Student: Which surface does this nanobody cover on its target, an ASCH domain-containing protein from Lactobacillus?

The target sequence is MSEKYVSFEYEKNPVSIGMVSKNGWKQVIGTAVKIENIEIVYIHIDQNTVAVTDTVTGLIHKTIKIPFKINSAKEMERTTVPYSAMFAAELDRAGISKVKAKWGSELKDLEKKYGSKPPTIWLTKEMFELVKKNYEEY

The starting nanobody is DVQLVESGGGLVQPGGSLRLSCAASESLFGLYAMAWYRQGPGEQRELVAVIISPDQMNYADSVKGRFTISRDNAKNMVYLLMSNLRPEDTAVYYCNRDKRRPWGQGTQVTVSS

The two are predicted to dock like this:
Amino acid sequence: MSEKYVSFEYEKNPVSIGMVSKNGWKQVIGTAVKIENIEIVYIHIDQNTVAVTDTVTGLIHKTIKIPFKINSAKEMERTTVPYSAMFAAELDRAGISKVKAKWGSELKDLEKKYGSKPPTIWLTKEMFELVKKNYEEY
Amino acid sequence: DVQLVESGGGLVQPGGSLRLSCAASESLFGLYAMAWYRQGPGEQRELVAVIISPDQMNYADSVKGRFTISRDNAKNMVYLLMSNLRPEDTAVYYCNRDKRRPWGQGTQVTVSS
């Protein structure tokens, strides 16, 4: 049985990441959570759905259905903490090296098809608040 | 280290236009959203515009429709085109990328009749 400790940090950092769409790479705004040396990103894709992706590939790992509209940063935090904990447990079982290798391979396939993934672009909280004022659809 | 150098400020009349420039080092390029801030005499510094990528821009309500932020990724430049300037736009303007970064000297914009 693995004795490996998997830790995660609840640092909520605003980020813009490249995700694949029908027409190639698209920059999407979300919140990054660091788990060990892997970053996952939570993205509000509509008022009832949060997508979970990663900064390496931008592929959706899971969608979380929310039966109510998230109205505050506290409620968003409450929604993401349990899933981040579950994801950390899955990393421990699967092995972080295997996950990183899989993501590296997936990125290569995506870039072959769509061109280079655009860089992850970080925002300050102040910038994110200004951007959010124009964010709609939830 | 060389960080961000603002330029292009000056004295203009109300209704006039100015274009501010921000020269960034290569280390700033592509990793961070860029923003313009301003600080009037005795006031707190305020965020006026953000550019995440060449087609993702957001503005404070006070400048919406009058200011345009842009960036040139090939030249590591960020710009602020200011139109229909008003006396309340008088301030030192600063560009910045992200947290912990010291502010530059800024560039003074004075709008006076």
């Amino acid at each position: 049985m693995s004795e490996k400790y998997v830790s995660f940090e609840y640092e909520k950092n605003p980020v813009s990441i490249g995700m694949v769409s029908k027409n190639g790479w698209k920059q999407v705004i979300g919140t990054a959570v660091k788990i060990e040396n892997i970053e996952i990103v939570y993205i509000h894709i509509d008022q009832n759905t949060v997508a979970v992706t990663d900064t390496v590939t931008g592929l959706i790992h899971k969608t979380i259905k929310i039966p109510f509209k998230i109205n505050s940063a506290k409620e968003m935090e409450r929604t993401t903490v349990p899933y981040s904990a579950m994801f950390a447990a899955e990393l421990d079982r699967a092995g972080i090296s295997k996950v990183k290798a899989k993501w590296g391979s997936e990125l290569k396939d995506l870039e072959k098809k769509y061109g280079s993934k655009p860089p992850t672009i970080w925002l300050t909280k102040e910038m994110f608040e200004l951007v959010k004022k124009n964010y709609e659809e939830y | 280290d060389v960080q961000l150098v603002e330029s292009g400020g000056g004295l203009v009349q109300p209704g006039g236009s100015l274009r501010l420039s921000c020269a960034a080092s290569e280390s700033l390029f592509g990793l961070y959203a860029m923003a313009w801030y301003r600080q009037g005499p005795g006031e707190q510094r305020e965020l006026v515009a953000v550019i995440i990528s060449p087609d993702q821009m957001n503005y404070a309500d006070s400048v919406k429709g009058r200011f345009t932020i842009s960036r040139d990724n090939a030249k590591n430049m960020v710009y602020l085109l200011m139109s229909n300037l008003r006396p309340e736009d008088t301030a030192v303007y600063y560009c910045n990328r992200d947290k912990r970064r010291p502010w530059g000297q800024g560039t003074q914009v004075t709008v006076s009749s």

Tutor: It covers a loop around target Trp122, the following helix from Glu126 to Asn134, and a neighbouring strand bearing Gln27. Numbering runs sequentially along each chain, without an antibody scheme. All structures and binding outcomes here are computed, and none has been measured.

Student: Binder Leu31 in CDR1 shares a backbone hydrogen bond with target Trp122, and Arg97 in CDR3 grazes Thr124 and Met127. If I introduce L31I+R97E, does predicted binding go down?

Tutor: Yes, it drops, and no reliable pose emerges. Isoleucine's branching might disturb the backbone pairing, or glutamate might repel target Glu126.

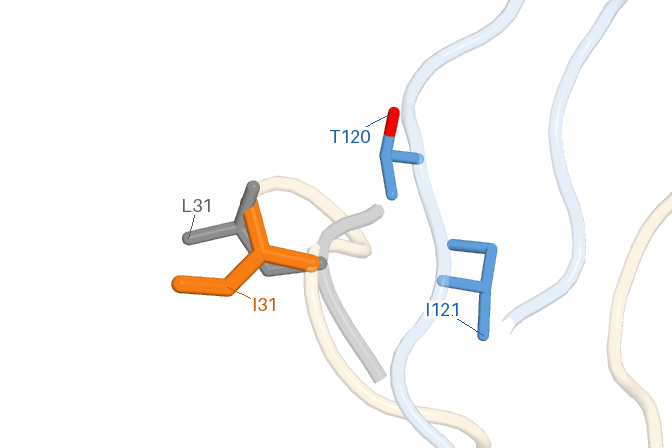
L31I near target Thr120 and Ile121, with the old side chain gray, the new one orange and target residues blue. In every panel, a dashed line is a polar contact in that particular model; some don't hold up in repeat predictions, and the text doesn't count them.

Student: Binder Tyr32 rests on target Trp122, and Ile52 in CDR2 on Ile121, Leu123 and Val131. Is Y32F+I52L a poorer binder than the starting design?

Tutor: No, it is predicted to be about equivalent, so the start remains the working design. Phe32 still meets Trp122, suggesting the hydroxyl is dispensable. Leu52 loses Ile121, while binder Lys99 gains a salt bridge to Glu126.

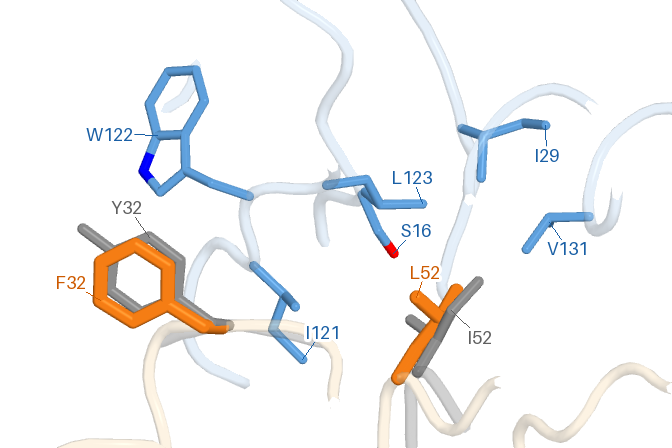
Y32F+I52L beside target Ile121, Trp122, Leu123 and Val131.

Student: Binder Gly30 skims target Pro119, Thr120 and Ile121, and Ala33 bonds backbone to backbone with Trp122. Would skipping G30R+A33I mean missing a better binder?

Tutor: No, predicted binding declines. The pose is uncertain, but both replacements add bulk where the two backbones approach closely, which may keep them apart.

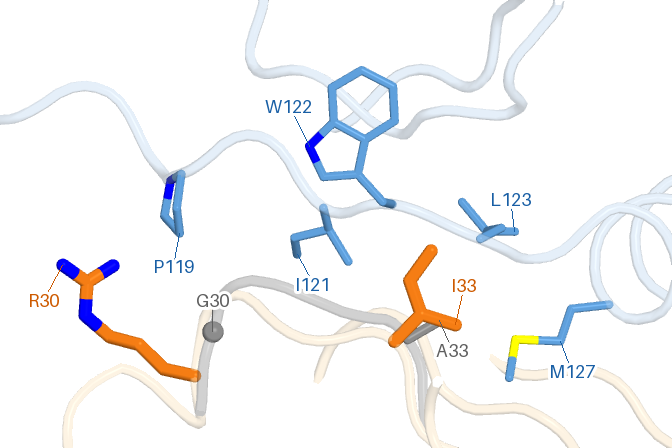
G30R+A33I laid onto the earlier pose, near target Pro119, Ile121 and Trp122.

Student: Binder Gln56 lies against target Gln27, Tyr32 against Trp122, and Ile52 against Ile121, Leu123 and Val131. What's the verdict on Y32M+I52Y+Q56I?

Tutor: Unfavourable, with much weaker predicted binding and no dependable pose. Tyrosine may be too large for the hydrophobic patch under position 52, though this trial cannot separate the three replacements.

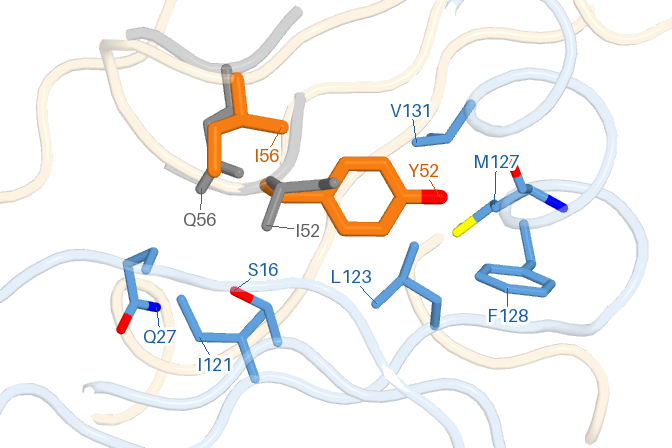
I52Y and Q56I laid onto the earlier pose, near target Gln27, Leu123 and Val131.

Student: Tell me whether Y32P+I52F, again changing the binder's contacts with Trp122 and that hydrophobic patch, leaves binding better or worse.

Tutor: Far worse in the prediction, without a trustworthy pose. Proline removes the aromatic ring and constrains the backbone, while phenylalanine may crowd the patch.

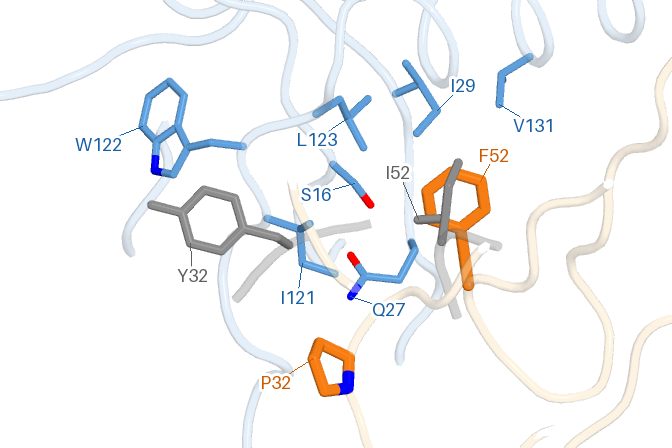
Y32P+I52F near target Ile121, Trp122 and Leu123.

Student: Binder Gly30 brushes the target loop, Tyr32 leans on Trp122, and Ala33 pairs with its backbone. If I introduce G30M+Y32Q+A33F, does binding fall?

Tutor: Yes, it is predicted to fall steeply, and the placement is uncertain. Added bulk at 30 and 33, or the lost ring at 32, could spoil CDR1's fit.

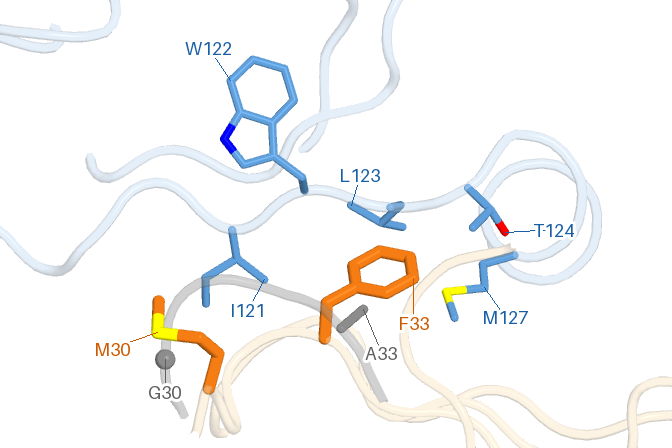
G30M and A33F laid onto the earlier pose, near target Trp122, Leu123 and Met127.

Student: Binder Asp98 lightly touches target Trp122, Leu123 and Thr124, while Tyr32 sits on Trp122. Is Y32M+D98L a poorer binder than the working design?

Tutor: Yes, far poorer by prediction, with no convincing pose. Every variant so far lacking an aromatic residue at 32 fares badly, suggesting Trp122 favours a flat partner, although each carries other replacements.

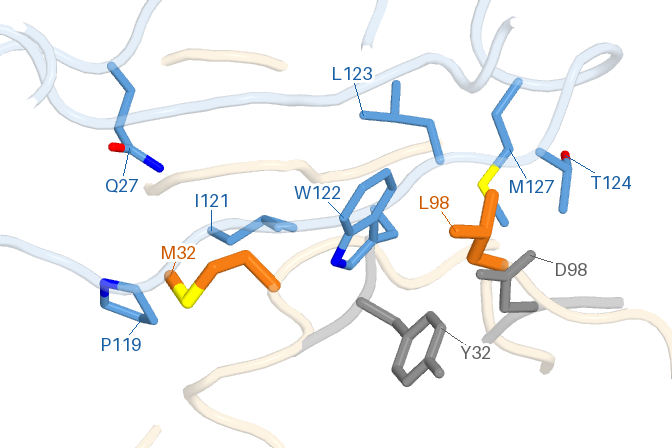
Y32M+D98L laid onto the earlier pose, near target Trp122, Leu123 and Thr124.

Student: In CDR2, binder Gln56 contacts target Gln27, and Asn58 contacts Leu130 and Val131. Would skipping Q56I+N58G mean missing a better binder?

Tutor: Yes, it is predicted to bind better and becomes the working design. Ile56 retains Gln27, Gly58 only brushes the helix, and binder Lys99 forms a salt bridge with Glu126. Shedding two polar side chains may ease burial against this largely hydrophobic surface, but neither replacement earns the credit alone.

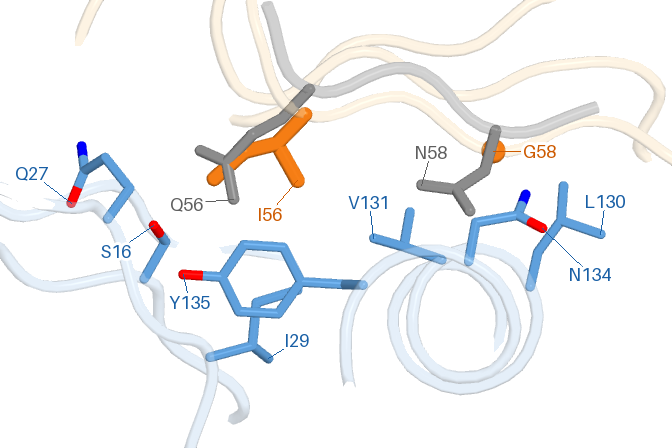
Q56I+N58G near target Gln27, Ile29, Leu130 and Val131.

Student: Binder Met57 grazes target Val131 and Asn134, and Asp98 now rests on Thr124. What's the verdict on M57T+D98N?

Tutor: Neutral. Predicted binding is about unchanged, so neither is adopted. Thr57 remains peripheral, and Asn98 makes only light contacts. CDR1 loses its bonds and packing with Trp122, perhaps offset by new packing on target Pro119, Met127 and Ile29.

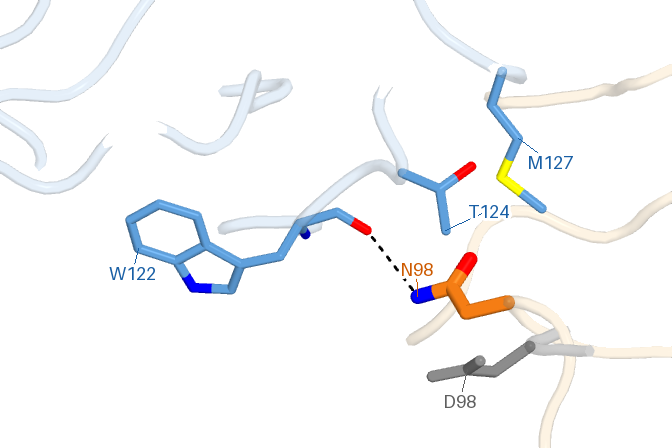
D98N near target Trp122, Thr124 and Met127, with the old binder laid onto the new pose.

Student: Binder Tyr59 skims target Leu130 and Asn134, and Asp98 meets Thr124. Tell me whether Y59F+D98I leaves binding better or worse.

Tutor: Worse, as modelled. Phe59 makes a backbone hydrogen bond to Asn134, and Ile98 presses on Trp122, Leu123 and Met127. However, binder Leu31 and Tyr32 lose their hold on Trp122, so the isoleucine may be displacing CDR1.

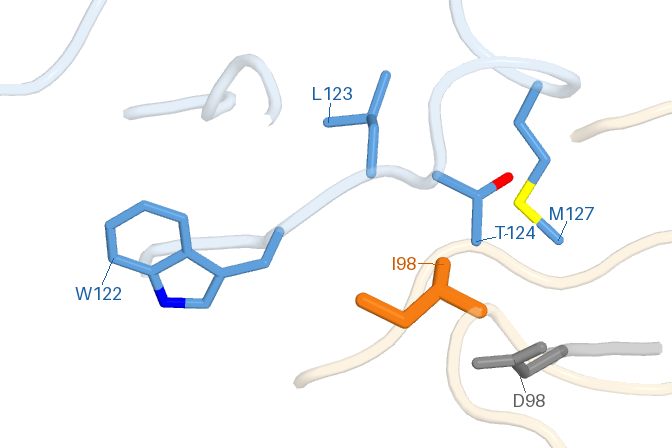
D98I near target Trp122, Leu123 and Met127, with the old binder laid onto the new pose.

Student: Binder Leu31 and Ala33 bond to target Trp122, Ala33 also meets Leu123, and Gly58 brushes the helix. If I introduce L31S+A33F+G58R, does binding go down?

Tutor: Yes, predicted binding drops sharply, with no reliable pose. Crowding at 33 is a plausible cause, since each enlargement there so far accompanies a decline.

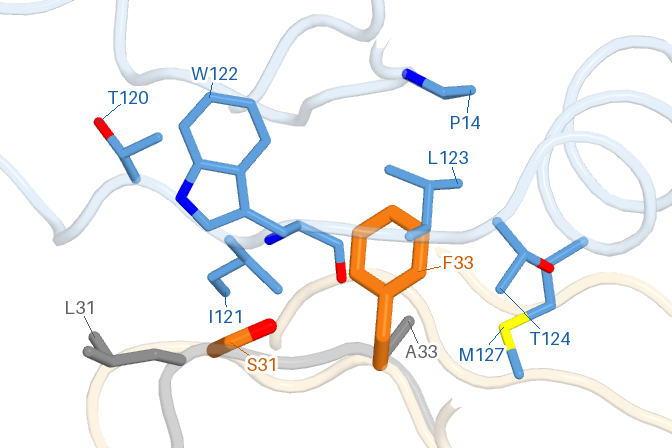
L31S and A33F laid onto the earlier pose, near target Ile121, Trp122 and Leu123.

Student: Binder Lys99 pairs with target Glu126, Leu31 bonds to Trp122, and Gly58 skims the helix. Is L31F+G58N+K99L a poorer binder?

Tutor: Yes, the prediction makes it poorer. Phe31 keeps the backbone bond and adds Pro119, while Asn58 hydrogen-bonds to Leu130's backbone. Leu99 cannot form the salt bridge, and that loss, along with undoing N58G, may outweigh the gains.

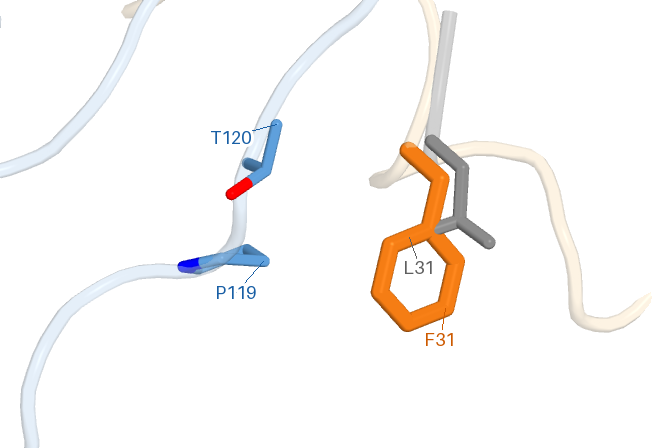
L31F beside target Pro119 and Thr120.

Student: Binder Ala33 contacts target Trp122 and Leu123, and Ile56 contacts Gln27. Would skipping A33V+I56F mean missing a better binder?

Tutor: No, predicted binding declines greatly. Val33 reaches Ile121, Leu123 and Met127, and Phe56 spreads over the strand, Val131 and Tyr135. Yet both CDR1 backbone bonds to Trp122 vanish, along with Tyr32's packing. The extra bulk may prop the interface open.

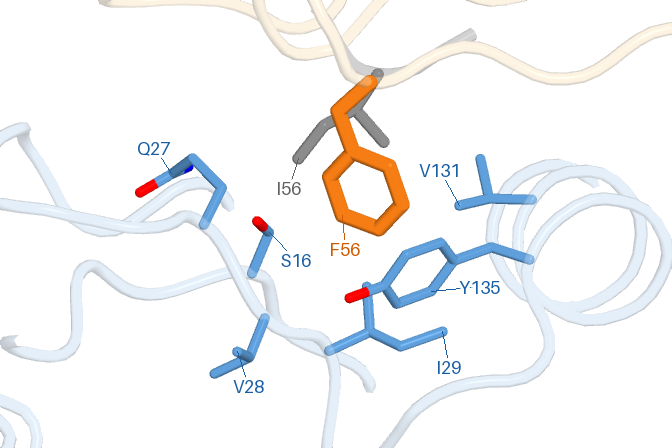
I56F near target Gln27, Ile29, Val131 and Tyr135.

Student: Binder Gly58 and Tyr59 both lie lightly against target Leu130 and Asn134. What's the verdict on G58Y+Y59R?

Tutor: Neutral, with similar predicted binding, so the working design stands. Tyr58 covers Ile29, Leu130, Val131 and Asn134, Arg59's backbone bonds to Asn134, and binder Tyr37 bonds to Glu126. Losing the Lys99 salt bridge and some packing on Val131 may cancel those gains.

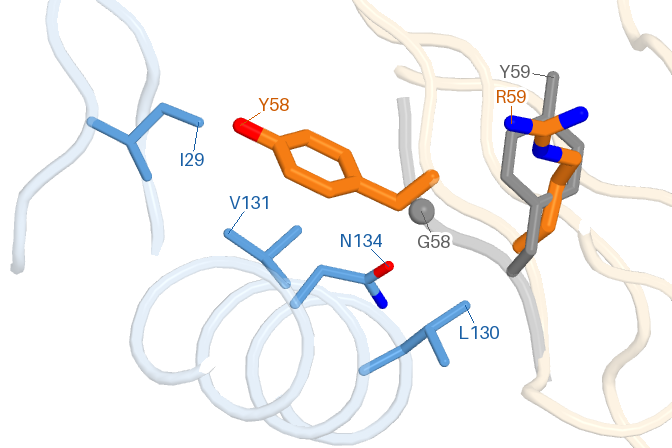
G58Y+Y59R beside target Ile29, Leu130, Val131 and Asn134.

Student: Binder Leu31 bonds to target Trp122, and Ile52 now touches Ile29, Ile121, Leu123 and Val131. Tell me whether L31D+I52V leaves binding better or worse.

Tutor: Better, in the prediction, and it becomes the working design. Asp31 preserves the bond, which uses only backbone atoms, and Val52 keeps just Ile121 and Leu123. A smaller residue may sit more comfortably there, but the contacts don't explain the gain.

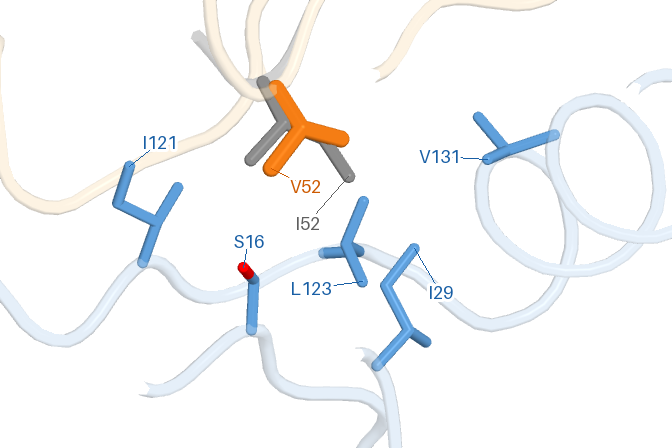
I52V near target Ile29, Ile121, Leu123 and Val131.

Student: Binder Val52 sits on target Ile121 and Leu123, and Arg97 grazes Thr124 and Met127. If I introduce V52M+R97Y, does binding go down?

Tutor: Yes, predicted binding plunges. Met52 leaves Leu123 and reaches Val131 and Tyr135, while Tyr97 stays marginal. Binder Asp61 loses its salt bridge to Lys133, and packing on Gln27 and Thr124 disappears, suggesting the longer methionine may shift the nanobody.

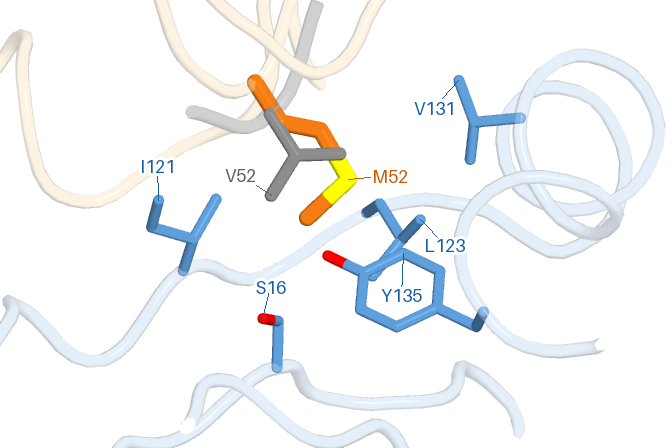
V52M near target Ile121, Leu123, Val131 and Tyr135.

Student: Binder Asp55 has no lasting target contact, Met57 skims Val131 and Asn134, and Lys99 pairs with Glu126. Is D55R+M57T+K99R a poorer binder?

Tutor: No, it is predicted to bind better and is carried forward. Arg55 and Thr57 remain peripheral, Arg99 keeps the salt bridge, and binder Val50 and Ile56 gain packing on Leu130 and Val131 respectively. Arginine's broad charged group may suit Glu126, though no replacement is isolated.

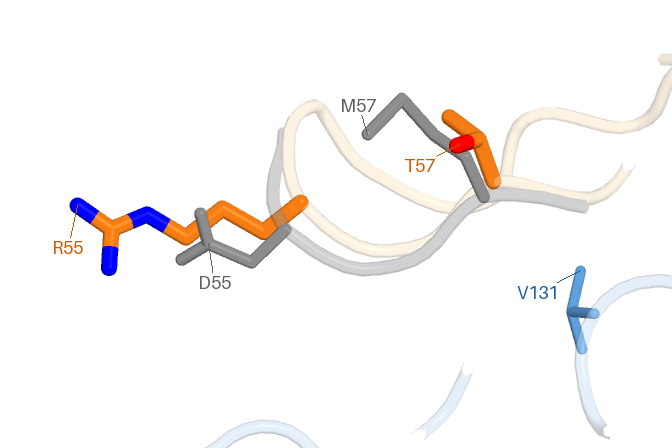
D55R and M57T, with target Val131 shown.

Student: Which design is best overall?

Tutor: That one, carrying L31D+I52V+D55R+Q56I+M57T+N58G+K99R. It has a confidently modelled interface and is predicted to bind far better than the start.

Its sequence is DVQLVESGGGLVQPGGSLRLSCAASESLFGDYAMAWYRQGPGEQRELVAVIVSPRITGYADSVKGRFTISRDNAKNMVYLLMSNLRPEDTAVYYCNRDRRRPWGQGTQVTVSS

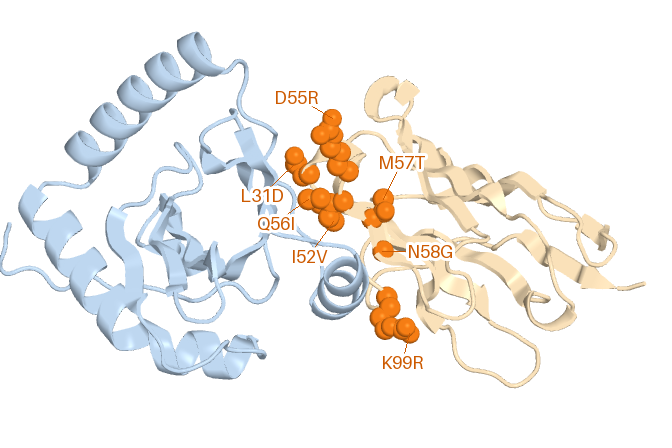
The final complex, with the target pale blue, the binder pale orange and side chains differing from the start as orange spheres.

Student: So what does this target want from a binder?

Tutor: The predictions favour backbone pairing of binder positions 31 and 33 with target Trp122, with an aromatic ring at 32, a small alanine at 33, and room for aspartate at 31. They favour aliphatic residues over the hydrophobic surface: Leu47 and Val50 on the helix, Val52 on Ile121, and Ile56 across Gln27, Ile29 and Val131. Position 58 accommodates glycine or, alongside Arg59, tyrosine.

Around that core, they favour a positive residue at 99 and the Tyr37 hydroxyl facing target Glu126, Asp61 facing Lys133, and a small polar residue at 98 beside Thr124.

Since replacements always come in groups, the cautions are inferences. The predictions argue against enlarging 33, removing the ring at 32, placing aromatics or methionine at 52, using phenylalanine at 56, or making 98 or 99 hydrophobic. On this surface, they favour a close fit at Trp122 over added bulk.